A nanobody against a STAS/SEC14 domain-containing protein

A methionine, with its flexible, sulfur-containing side chain, lay at the centre of the site on the target, a STAS/SEC14 domain-containing protein. The binder was a nanobody, altered by a script that applied each set of replacements to the running best. Nothing was measured in a laboratory: the structures were computed, and so was the verdict on each effect.

Target sequence: MNNENPRIEWSQISGKECLRFIFGERLTVKEAEVAISEWRKAFQSRIDKSIILIWDCNKMKGYDSDARVKWTEALKEMKSQIDSIWLISESQIIRMGASVMGFFTSLEIKAISSEAEIAV

Starting nanobody sequence: QVQLQESGGGLVQAGGSLRLSCAASGRTSSLVTMGWFRQAPGKEREFVAAVILVLGKTYYADSVKGRFTISRDNAKNTVFLQMNSLKPEDTAVYYCAGAEEGDKNYDNEENFYWGKGTQVTVSS

Structure prediction before any mutation:
């Protein structure tokens, strides 16, 4: 396996289609570029659908500044196809960062401490 | 560059209160978050509280919820930590931290601006 961070997979919650990102401890800019390419392809395969994003950040401790910049641009690019965004982390700092990102992208990123809090 | 200056630390009896301040100077317009961390001797530095400056949204460690309140001034260059019902286990050096927009990660501690720290000692 050449790219394990994040691992990206389709899933469902209550019958709704979700694109799930499972992040490791640190997201590099190179990993972000690969992941964004996979994300774009996944959205293109569902061009007429709005998709729930789930970002599992339970292992995440940080990321490259350039990775965040590229991720933010990808959010803006694909915004029209995003139903909702859920970020899962026990880290207050990671959840705070999600709210900052949501502010600058004009997207609501629902930062929660447990997957059980997802309400679709 | 951003410089952070803490003040308000000191010695207080258990059950007492202190108010810490952190003033940011320099290129403060790029700051997006400010907050407080603390480090007791022999322990790792731990998160205490933070605020997103433009939104006013606050975050607290479980160990301080209900006792500590973070706030900011109208200019968003100064944050305050009101510490009530202090306990001996709150004894630590308290560090102000700030994160900026742009090339720096606002949720990675390694890229924060840090103050020099202010000692808070809670005697029983």
């Amino acid at each position: 396996m050449n790219n394990e961070n994040p691992r990206i997979e389709w899933s469902q919650i209550s019958g709704k289609e979700c694109l799930r990102f499972i992040f490791g401890e640190r997201l590099t800019v190179k990993e972000a570029e690969v992941a964004i390419s996979e994300w774009r392809k996944a959205f293109q395969s569902r061009i007429d659908k709005s998709i729930i994003l789930i970002w599992d950040c339970n292992k995440m401790k940080g990321y490259d500044s350039d990775a965040r910049v590229k991720w933010t641009e990808a959010l803006k690019e694909m915004k029209s196809q995003i139903d909702s965004i859920w970020l899962i982390s026990e880290s207050q700092i990671i959840r705070m960062g999600a709210s900052v990102m949501g502010f600058f992208t004009s997207l609501e990123i629902k930062a929660i401490s447990s997957e059980a809090e997802i309400a679709v | 560059q951003v410089q952070l200056q803490e003040s308000g630390g000191g010695l207080v009896q258990a059950g007492g209160s202190l108010r810490l301040s952190c003033a940011a100077s320099g290129r403060t317009s790029s700051l997006v978050t400010m907050g407080w961390f603390r480090q007791a001797p022999g322990k790792e530095r731990e998160f205490v509280a933070a605020v997103i400056l433009v939104l006013g949204k606050t975050y607290y460690a479980d160990s301080v919820k209900g006792r500590f309140t973070i706030s900011r001034d109208n200019a968003k260059n100064t944050v305050f930590l009101q510490m009530n019902s202090l306990k001996p286990e709150d004894t630590a050096v308290y560090y102000c931290a700030g994160a900026e927009e742009g090339d720096k990660n606002y949720d990675n501690e390694e890229n924060f601006y840090w103050g020099k720290g202010t000692q808070v000692t809670v005697s029983s």

Residues are numbered sequentially along each chain, without an antibody numbering scheme. The methionine, target Met96, sat on a helical surface with the hydrophobic Ile93, Val100, Phe103 and Phe104 and the polar Gln92, Arg95 and Ser99. The starting nanobody covered this surface with CDR1, CDR2 and part of its framework, while CDR3 reached target Tyr63 and Arg68.

1. The first variant, p.Lys104Phe + p.Tyr106Gln, changed CDR3, where binder Lys104 only grazed target Arg68 and binder Tyr106 had no lasting contact. Predicted affinity rose, and the variant became the running best. Binder Phe104 packed on target Met96, which binder Thr33 released, while Gln106 remained free. Binder Asp103 gained a salt bridge to target Arg68, and binder Tyr59 and Asp107 packed on target Arg95 and Arg26, respectively. Trading a positive charge near an arginine for a ring against methionine was plausibly favourable, but neither replacement could be credited separately.

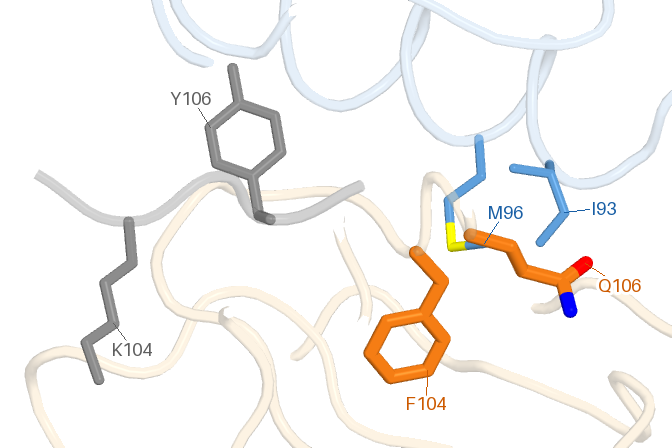
p.Lys104Phe + p.Tyr106Gln near target Ile93 and Met96, with the old binder laid onto the new pose; old side chains are gray, new ones orange and target residues blue. In every panel, a dashed line is a polar contact in that particular model; some don't hold up in repeat predictions, and the text doesn't count them.

2. In p.Gly102Arg + p.Phe112Tyr, also in CDR3, the glycine had brushed target Val100 and the phenylalanine had made no steady contact. The pair was predicted to impair binding and was dropped. Binder Arg102 formed a salt bridge with target Asp66 and packed on Val69, whereas Tyr112 stayed off the target. Despite other gains, binder Asp103 lost its bridge to target Arg68 and binder Tyr59 left target Arg95. The new ion pair may not have repaid those losses.

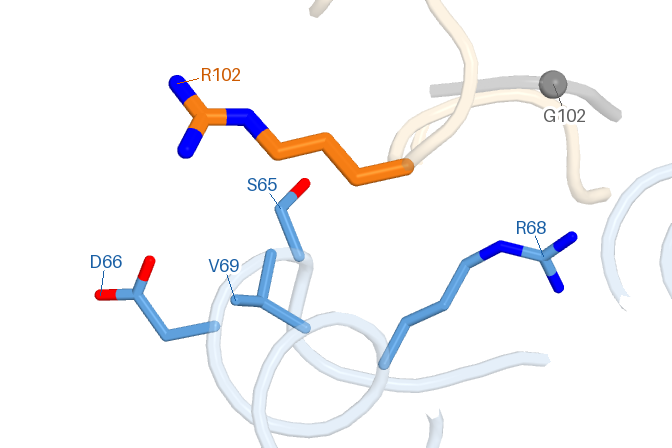
p.Gly102Arg with target Ser65, Asp66, Arg68 and Val69, the old binder laid onto the new pose.

3. The replacement p.Asn105Leu removed a CDR3 amide that packed on target Tyr63 and hydrogen-bonded to its backbone. Predicted affinity fell, so asparagine stayed. Leucine touched a broader patch, target Lys61, Gly62, Tyr63, Ile93 and Ile94, but its side chain could form no hydrogen bond. Binder Glu101 also lost a backbone hydrogen bond to target Arg68, and binder Tyr59 came away from target Arg95. The exposed loop backbone apparently preferred a polar partner to extra hydrophobic cover.

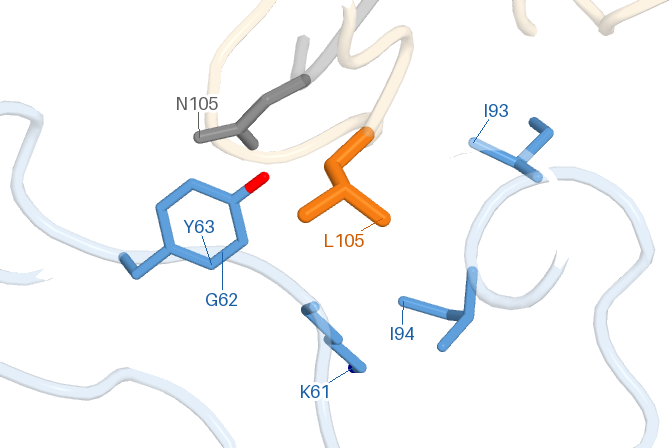
p.Asn105Leu among target Lys61, Gly62, Tyr63, Ile93 and Ile94.

4. Binder Asp107, in CDR3, lay against target Arg26 and formed a salt bridge with it; p.Asp107Gly deleted that side chain. This was predicted to improve binding, giving a new running best. Glycine hardly met Arg26, but the arginine now made a backbone hydrogen bond with binder Gln106 and a hydrogen bond with binder Asn108. Glycine's small size and backbone freedom probably let its neighbours approach, and an exposed salt bridge, competing with water, may have been worth little.

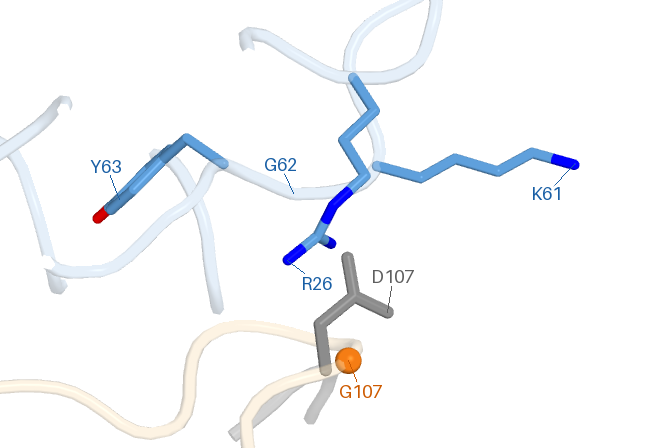
p.Asp107Gly beside target Arg26, Lys61, Gly62 and Tyr63.

5. The variant p.Ile52Tyr + p.Phe104Tyr altered binder Ile52, which packed from CDR2 on target Met96, Ser99 and Val100, and binder Phe104, which rested on Met96. It was predicted to diminish binding sharply and was discarded. No reliable pose emerged, so new contacts could not be read. A large ring at position 52 might have crowded the helix, or a hydroxyl at 104 might have been buried without a partner; the variant could not distinguish these.

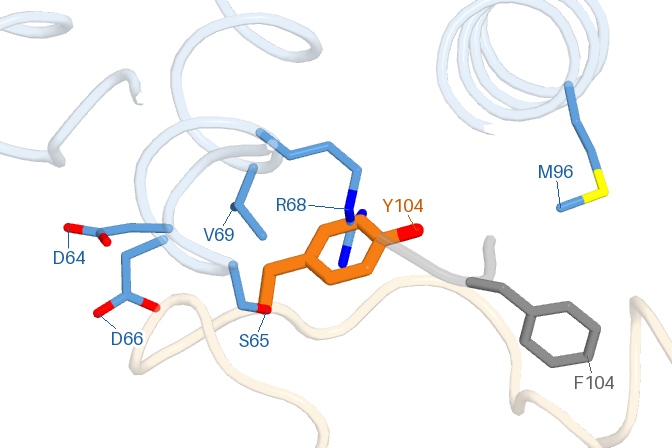
p.Phe104Tyr with target Asp64, Ser65, Asp66, Arg68, Val69 and Met96, the variant laid onto the earlier design's pose.

6. Next came p.Gly102Arg alone, at the CDR3 glycine that lightly touched target Val100. The replacement was predicted to be harmful and was not kept. This time the arginine found no steady partner, and the pose shifted. Binder Glu101 gained packing on target Val100 and Phe104, but binder Phe47 moved from target Ile93 to Gln92, binder Ile52 left target Met96, and binder Lys57 lost its hydrogen bond to target Ser99. Together with variant 2, this suggested that a long, charged side chain here disturbed the surrounding interface.

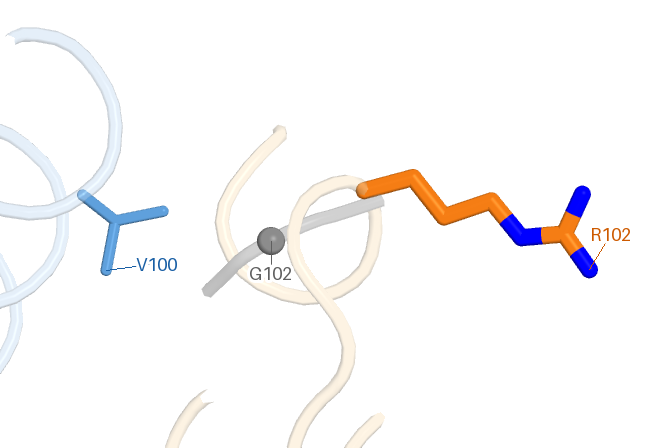
p.Gly102Arg near target Val100.

7. With p.Phe104Trp, the binder's CDR3 ring on target Met96 was enlarged. The change was predicted to boost binding, and this variant became the running best. Tryptophan still packed on Met96, binder Glu101 gained packing on target Arg68, and binder Asp103 gained a hydrogen bond to target Ser65, although binder Asn108 lost its bond to target Arg26. Methionine pairs well with aromatic faces, and the broader indole may have covered it better while settling the loop.

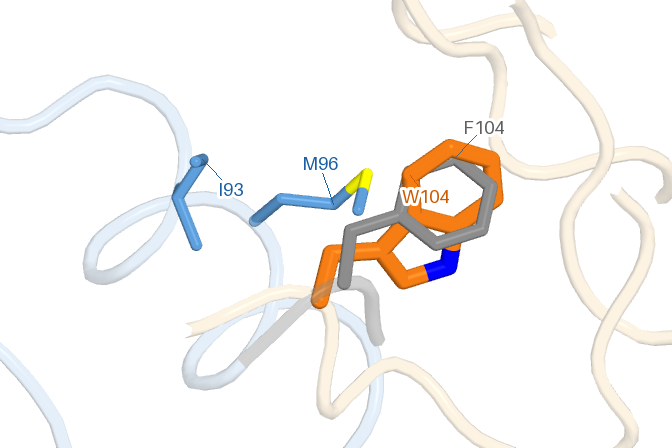
p.Phe104Trp with target Ile93 and Met96.

8. Binder Tyr59, in CDR2, lay across target Gln92, Arg95 and Met96 and hydrogen-bonded to Ser99. For p.Tyr59Pro, predicted affinity fell steeply, and tyrosine was retained. The complex could not be placed with confidence. Proline lacks both the aromatic face and the hydroxyl, and it may also have distorted the binder's strand.

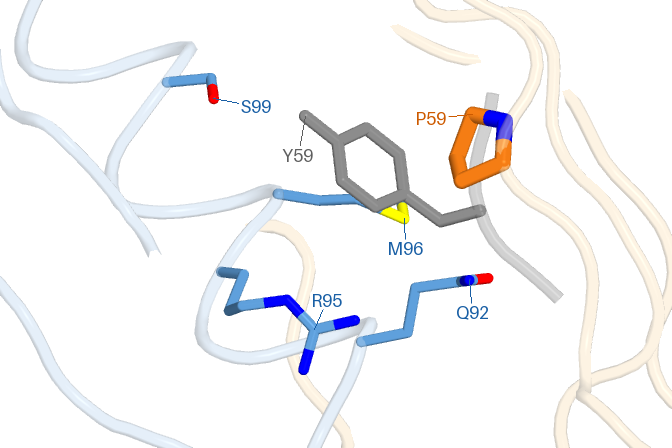
p.Tyr59Pro with target Gln92, Arg95, Met96 and Ser99.

9. The replacement p.Ile52Leu exchanged one isomer for another at the CDR2 position touching target Met96, Ser99 and Val100. It was predicted to impair binding severely and was set aside. Again there was no trustworthy pose. Since leucine preserved size and hydrophobicity, isoleucine's branching next to the backbone seemed to matter, for the fit or for the shape of CDR2. Position 52 might therefore also have accounted for variant 5.

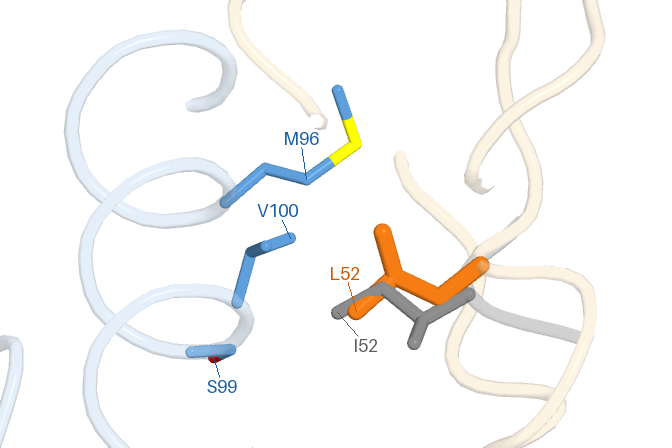
p.Ile52Leu with target Met96, Ser99 and Val100.

10. In CDR3, p.Asp103Pro replaced an aspartate that hydrogen-bonded to target Tyr63 and Ser65, packed on Tyr63 and Arg68, and formed a salt bridge with Arg68. A large fall in predicted affinity followed, leaving the running best unchanged. No dependable pose was obtained. Losing the carboxylate probably dismantled this polar network, though proline's constraint on the backbone could also have contributed.

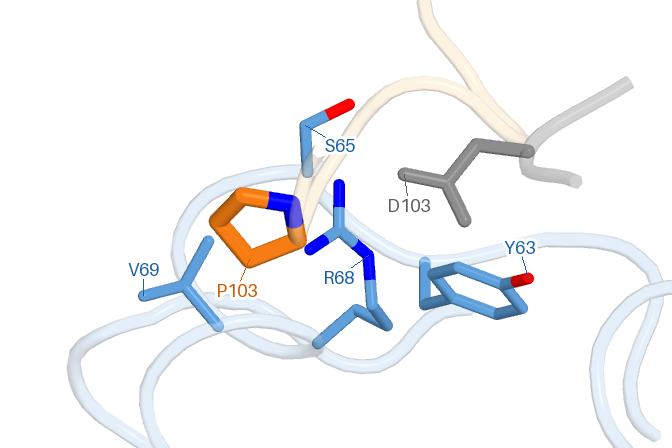
p.Asp103Pro with target Tyr63, Ser65, Arg68 and Val69, the variant laid onto the earlier design's pose.

11. Binder Val32, in CDR1, packed on target Val100 and Phe104; p.Val32Thr swapped one of its methyl groups for a hydroxyl. This was predicted to be very harmful, and valine stayed. Threonine kept target Phe104 but lost Val100. Further away, binder Tyr59 left target Arg95 and binder Asn108 lost a hydrogen bond to target Ser65. With the shape nearly preserved, the likely cost was a polar group against a nonpolar patch.

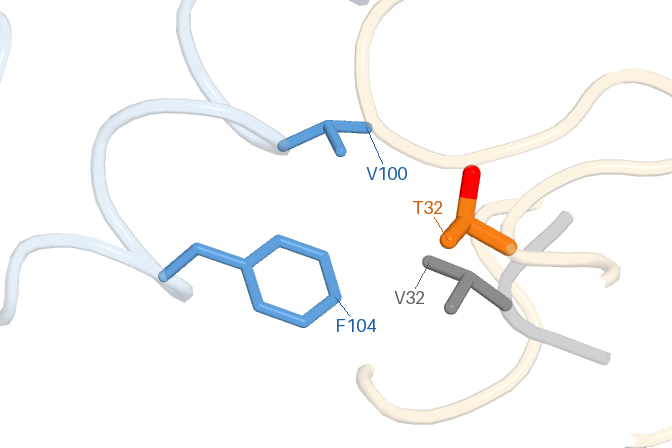
p.Val32Thr with target Val100 and Phe104.

12. The pair p.Thr33Asp + p.Ala50Gly changed a CDR1 threonine that skimmed target Met96 and Val100 and a CDR2 alanine that packed on Met96. Predicted affinity dropped markedly, and neither replacement was carried forward. Aspartate now lay on Met96, which glycine scarcely reached. Binder Phe37 and Trp104 gained packing on target Ile93, but binder Asp103 lost its hold on target Tyr63 and its bridge to Arg68. A charge against methionine, the missing methyl group, or both could have been responsible.

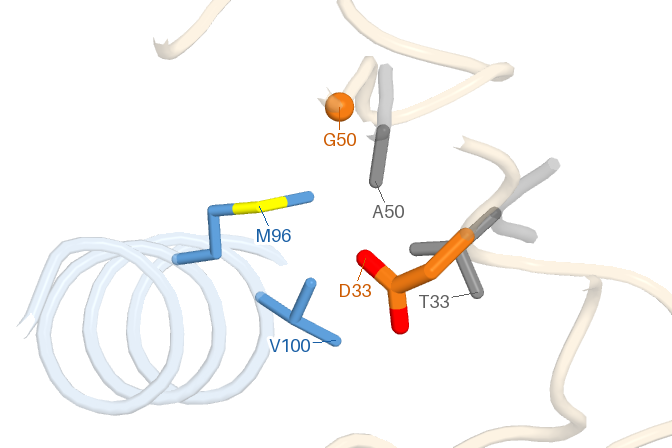
p.Thr33Asp + p.Ala50Gly with target Met96 and Val100.

13. Binder Gln106, in CDR3, made a backbone hydrogen bond with target Arg26. Its replacement, p.Gln106Phe, was predicted to diminish binding greatly and was rejected. The pose moved, leaving phenylalanine only glancing off target Lys61; binder Asp103 parted from target Tyr63, and binder Tyr59 from target Arg95. An aromatic ring seemed to have no useful place here, consistent with the starting tyrosine's lack of contact.

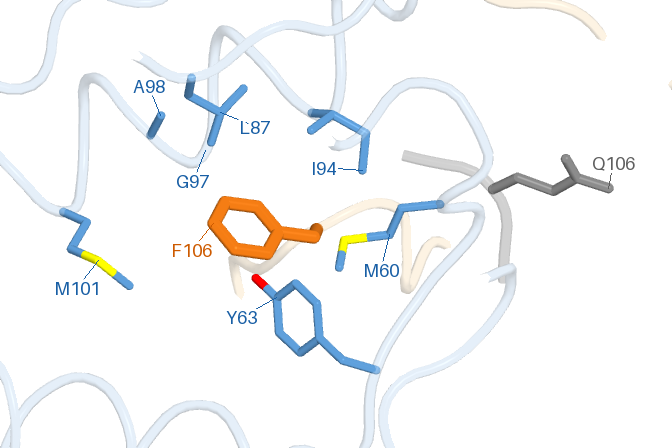
p.Gln106Phe with target Met60, Tyr63, Leu87, Ile94, Gly97, Ala98 and Met101, the old binder laid onto the new pose.

14. The variant p.Gly107Leu restored a side chain at the CDR3 position that just brushed target Arg26. It was predicted to impair binding strongly, so glycine remained. Leucine packed on target Arg26, Lys61 and Gly62, and packing on target Ile93 and Met96 grew elsewhere. However, binder Glu101 lost its packing and salt bridge with target Arg68, and binder Tyr59 left target Arg95. Glycine had now outperformed both aspartate and leucine, suggesting that the loop needed room or flexibility here.

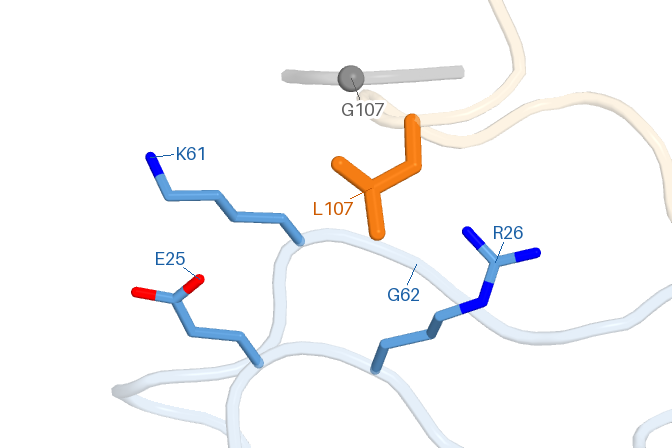
p.Gly107Leu with target Glu25, Arg26, Lys61 and Gly62, the old binder laid onto the new pose.

15. In p.Glu100Ser, the residue replaced was a CDR3 glutamate in marginal contact with target Phe104. The change was predicted to be harmless, but offered no clear gain and was not adopted. Serine made no steady contact, and binder Asn105 acquired a hydrogen bond to target Arg26. The glutamate apparently contributed little to recognition.

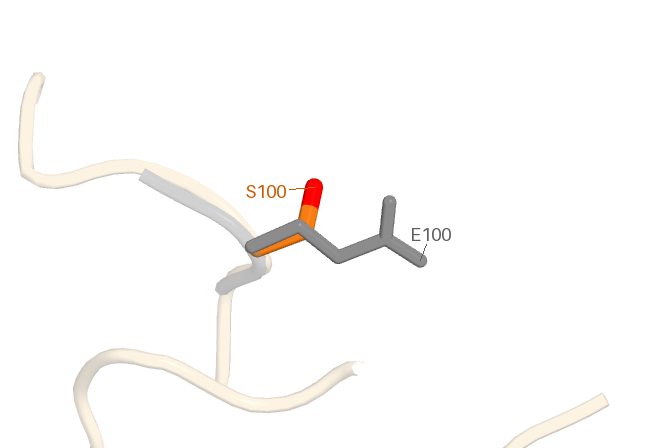
p.Glu100Ser, with no target residue close enough to be drawn.

16. Binder Lys57, in CDR2, was by now only just touching target Ser99. With p.Lys57Trp, predicted affinity fell substantially, and lysine was kept. Tryptophan found no lasting partner, and the neighbouring binder Tyr59 lost its packing on target Arg95. These small contact changes did not explain so large an effect.

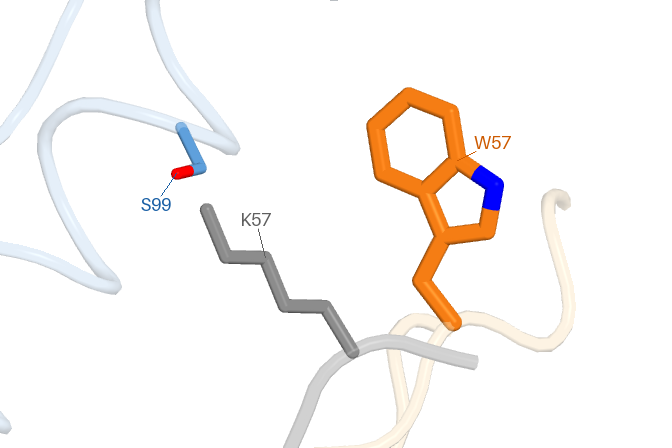
p.Lys57Trp near target Ser99.

The best design overall was variant 7, which differed from the start by p.Lys104Trp + p.Tyr106Gln + p.Asp107Gly. Its interface was modelled with confidence, and it was predicted to bind far better than the starting nanobody.

Final nanobody sequence: QVQLQESGGGLVQAGGSLRLSCAASGRTSSLVTMGWFRQAPGKEREFVAAVILVLGKTYYADSVKGRFTISRDNAKNTVFLQMNSLKPEDTAVYYCAGAEEGDWNQGNEENFYWGKGTQVTVSS

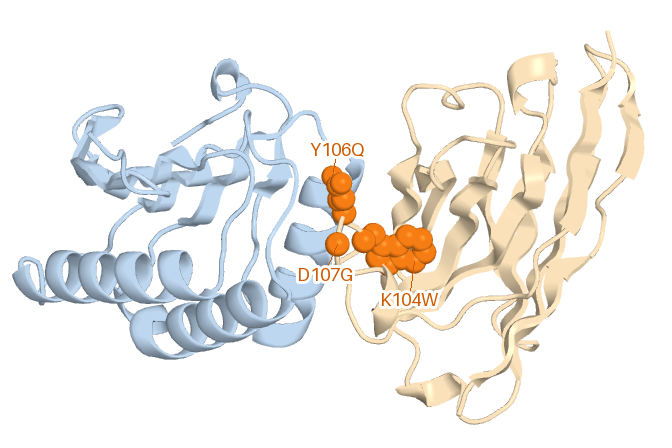
The whole final complex, with the target pale blue, the binder pale orange and the side chains that differ from the start as orange spheres.

The predictions favoured a closely fitted, nonpolar cover for the target's helical surface. Target Met96 was best served by tryptophan at binder position 104, alongside Ala50, the beta-branched Ile52, and Tyr59, which also reached target Gln92, Arg95 and Ser99. Target Val100 and Phe104 called for a nonpolar side chain at binder position 32. Binder Phe47 on target Ile93 and binder Val54 on target Phe103 completed the cover, though neither was varied.

At the polar edge, the predictions favoured aspartate at binder position 103 facing target Tyr63, Ser65 and Arg68, supported by the untested Glu101, and asparagine at 105 for the backbone of target Tyr63. Glycine was preferred at binder positions 102 and 107 and glutamine at 106, while position 100 tolerated serine. They argued against proline at binder positions 59 and 103, against even conservative replacements at 32 and 52, and against arginine at 102 or large hydrophobic side chains at 57 and 105 to 107, even where these added contacts.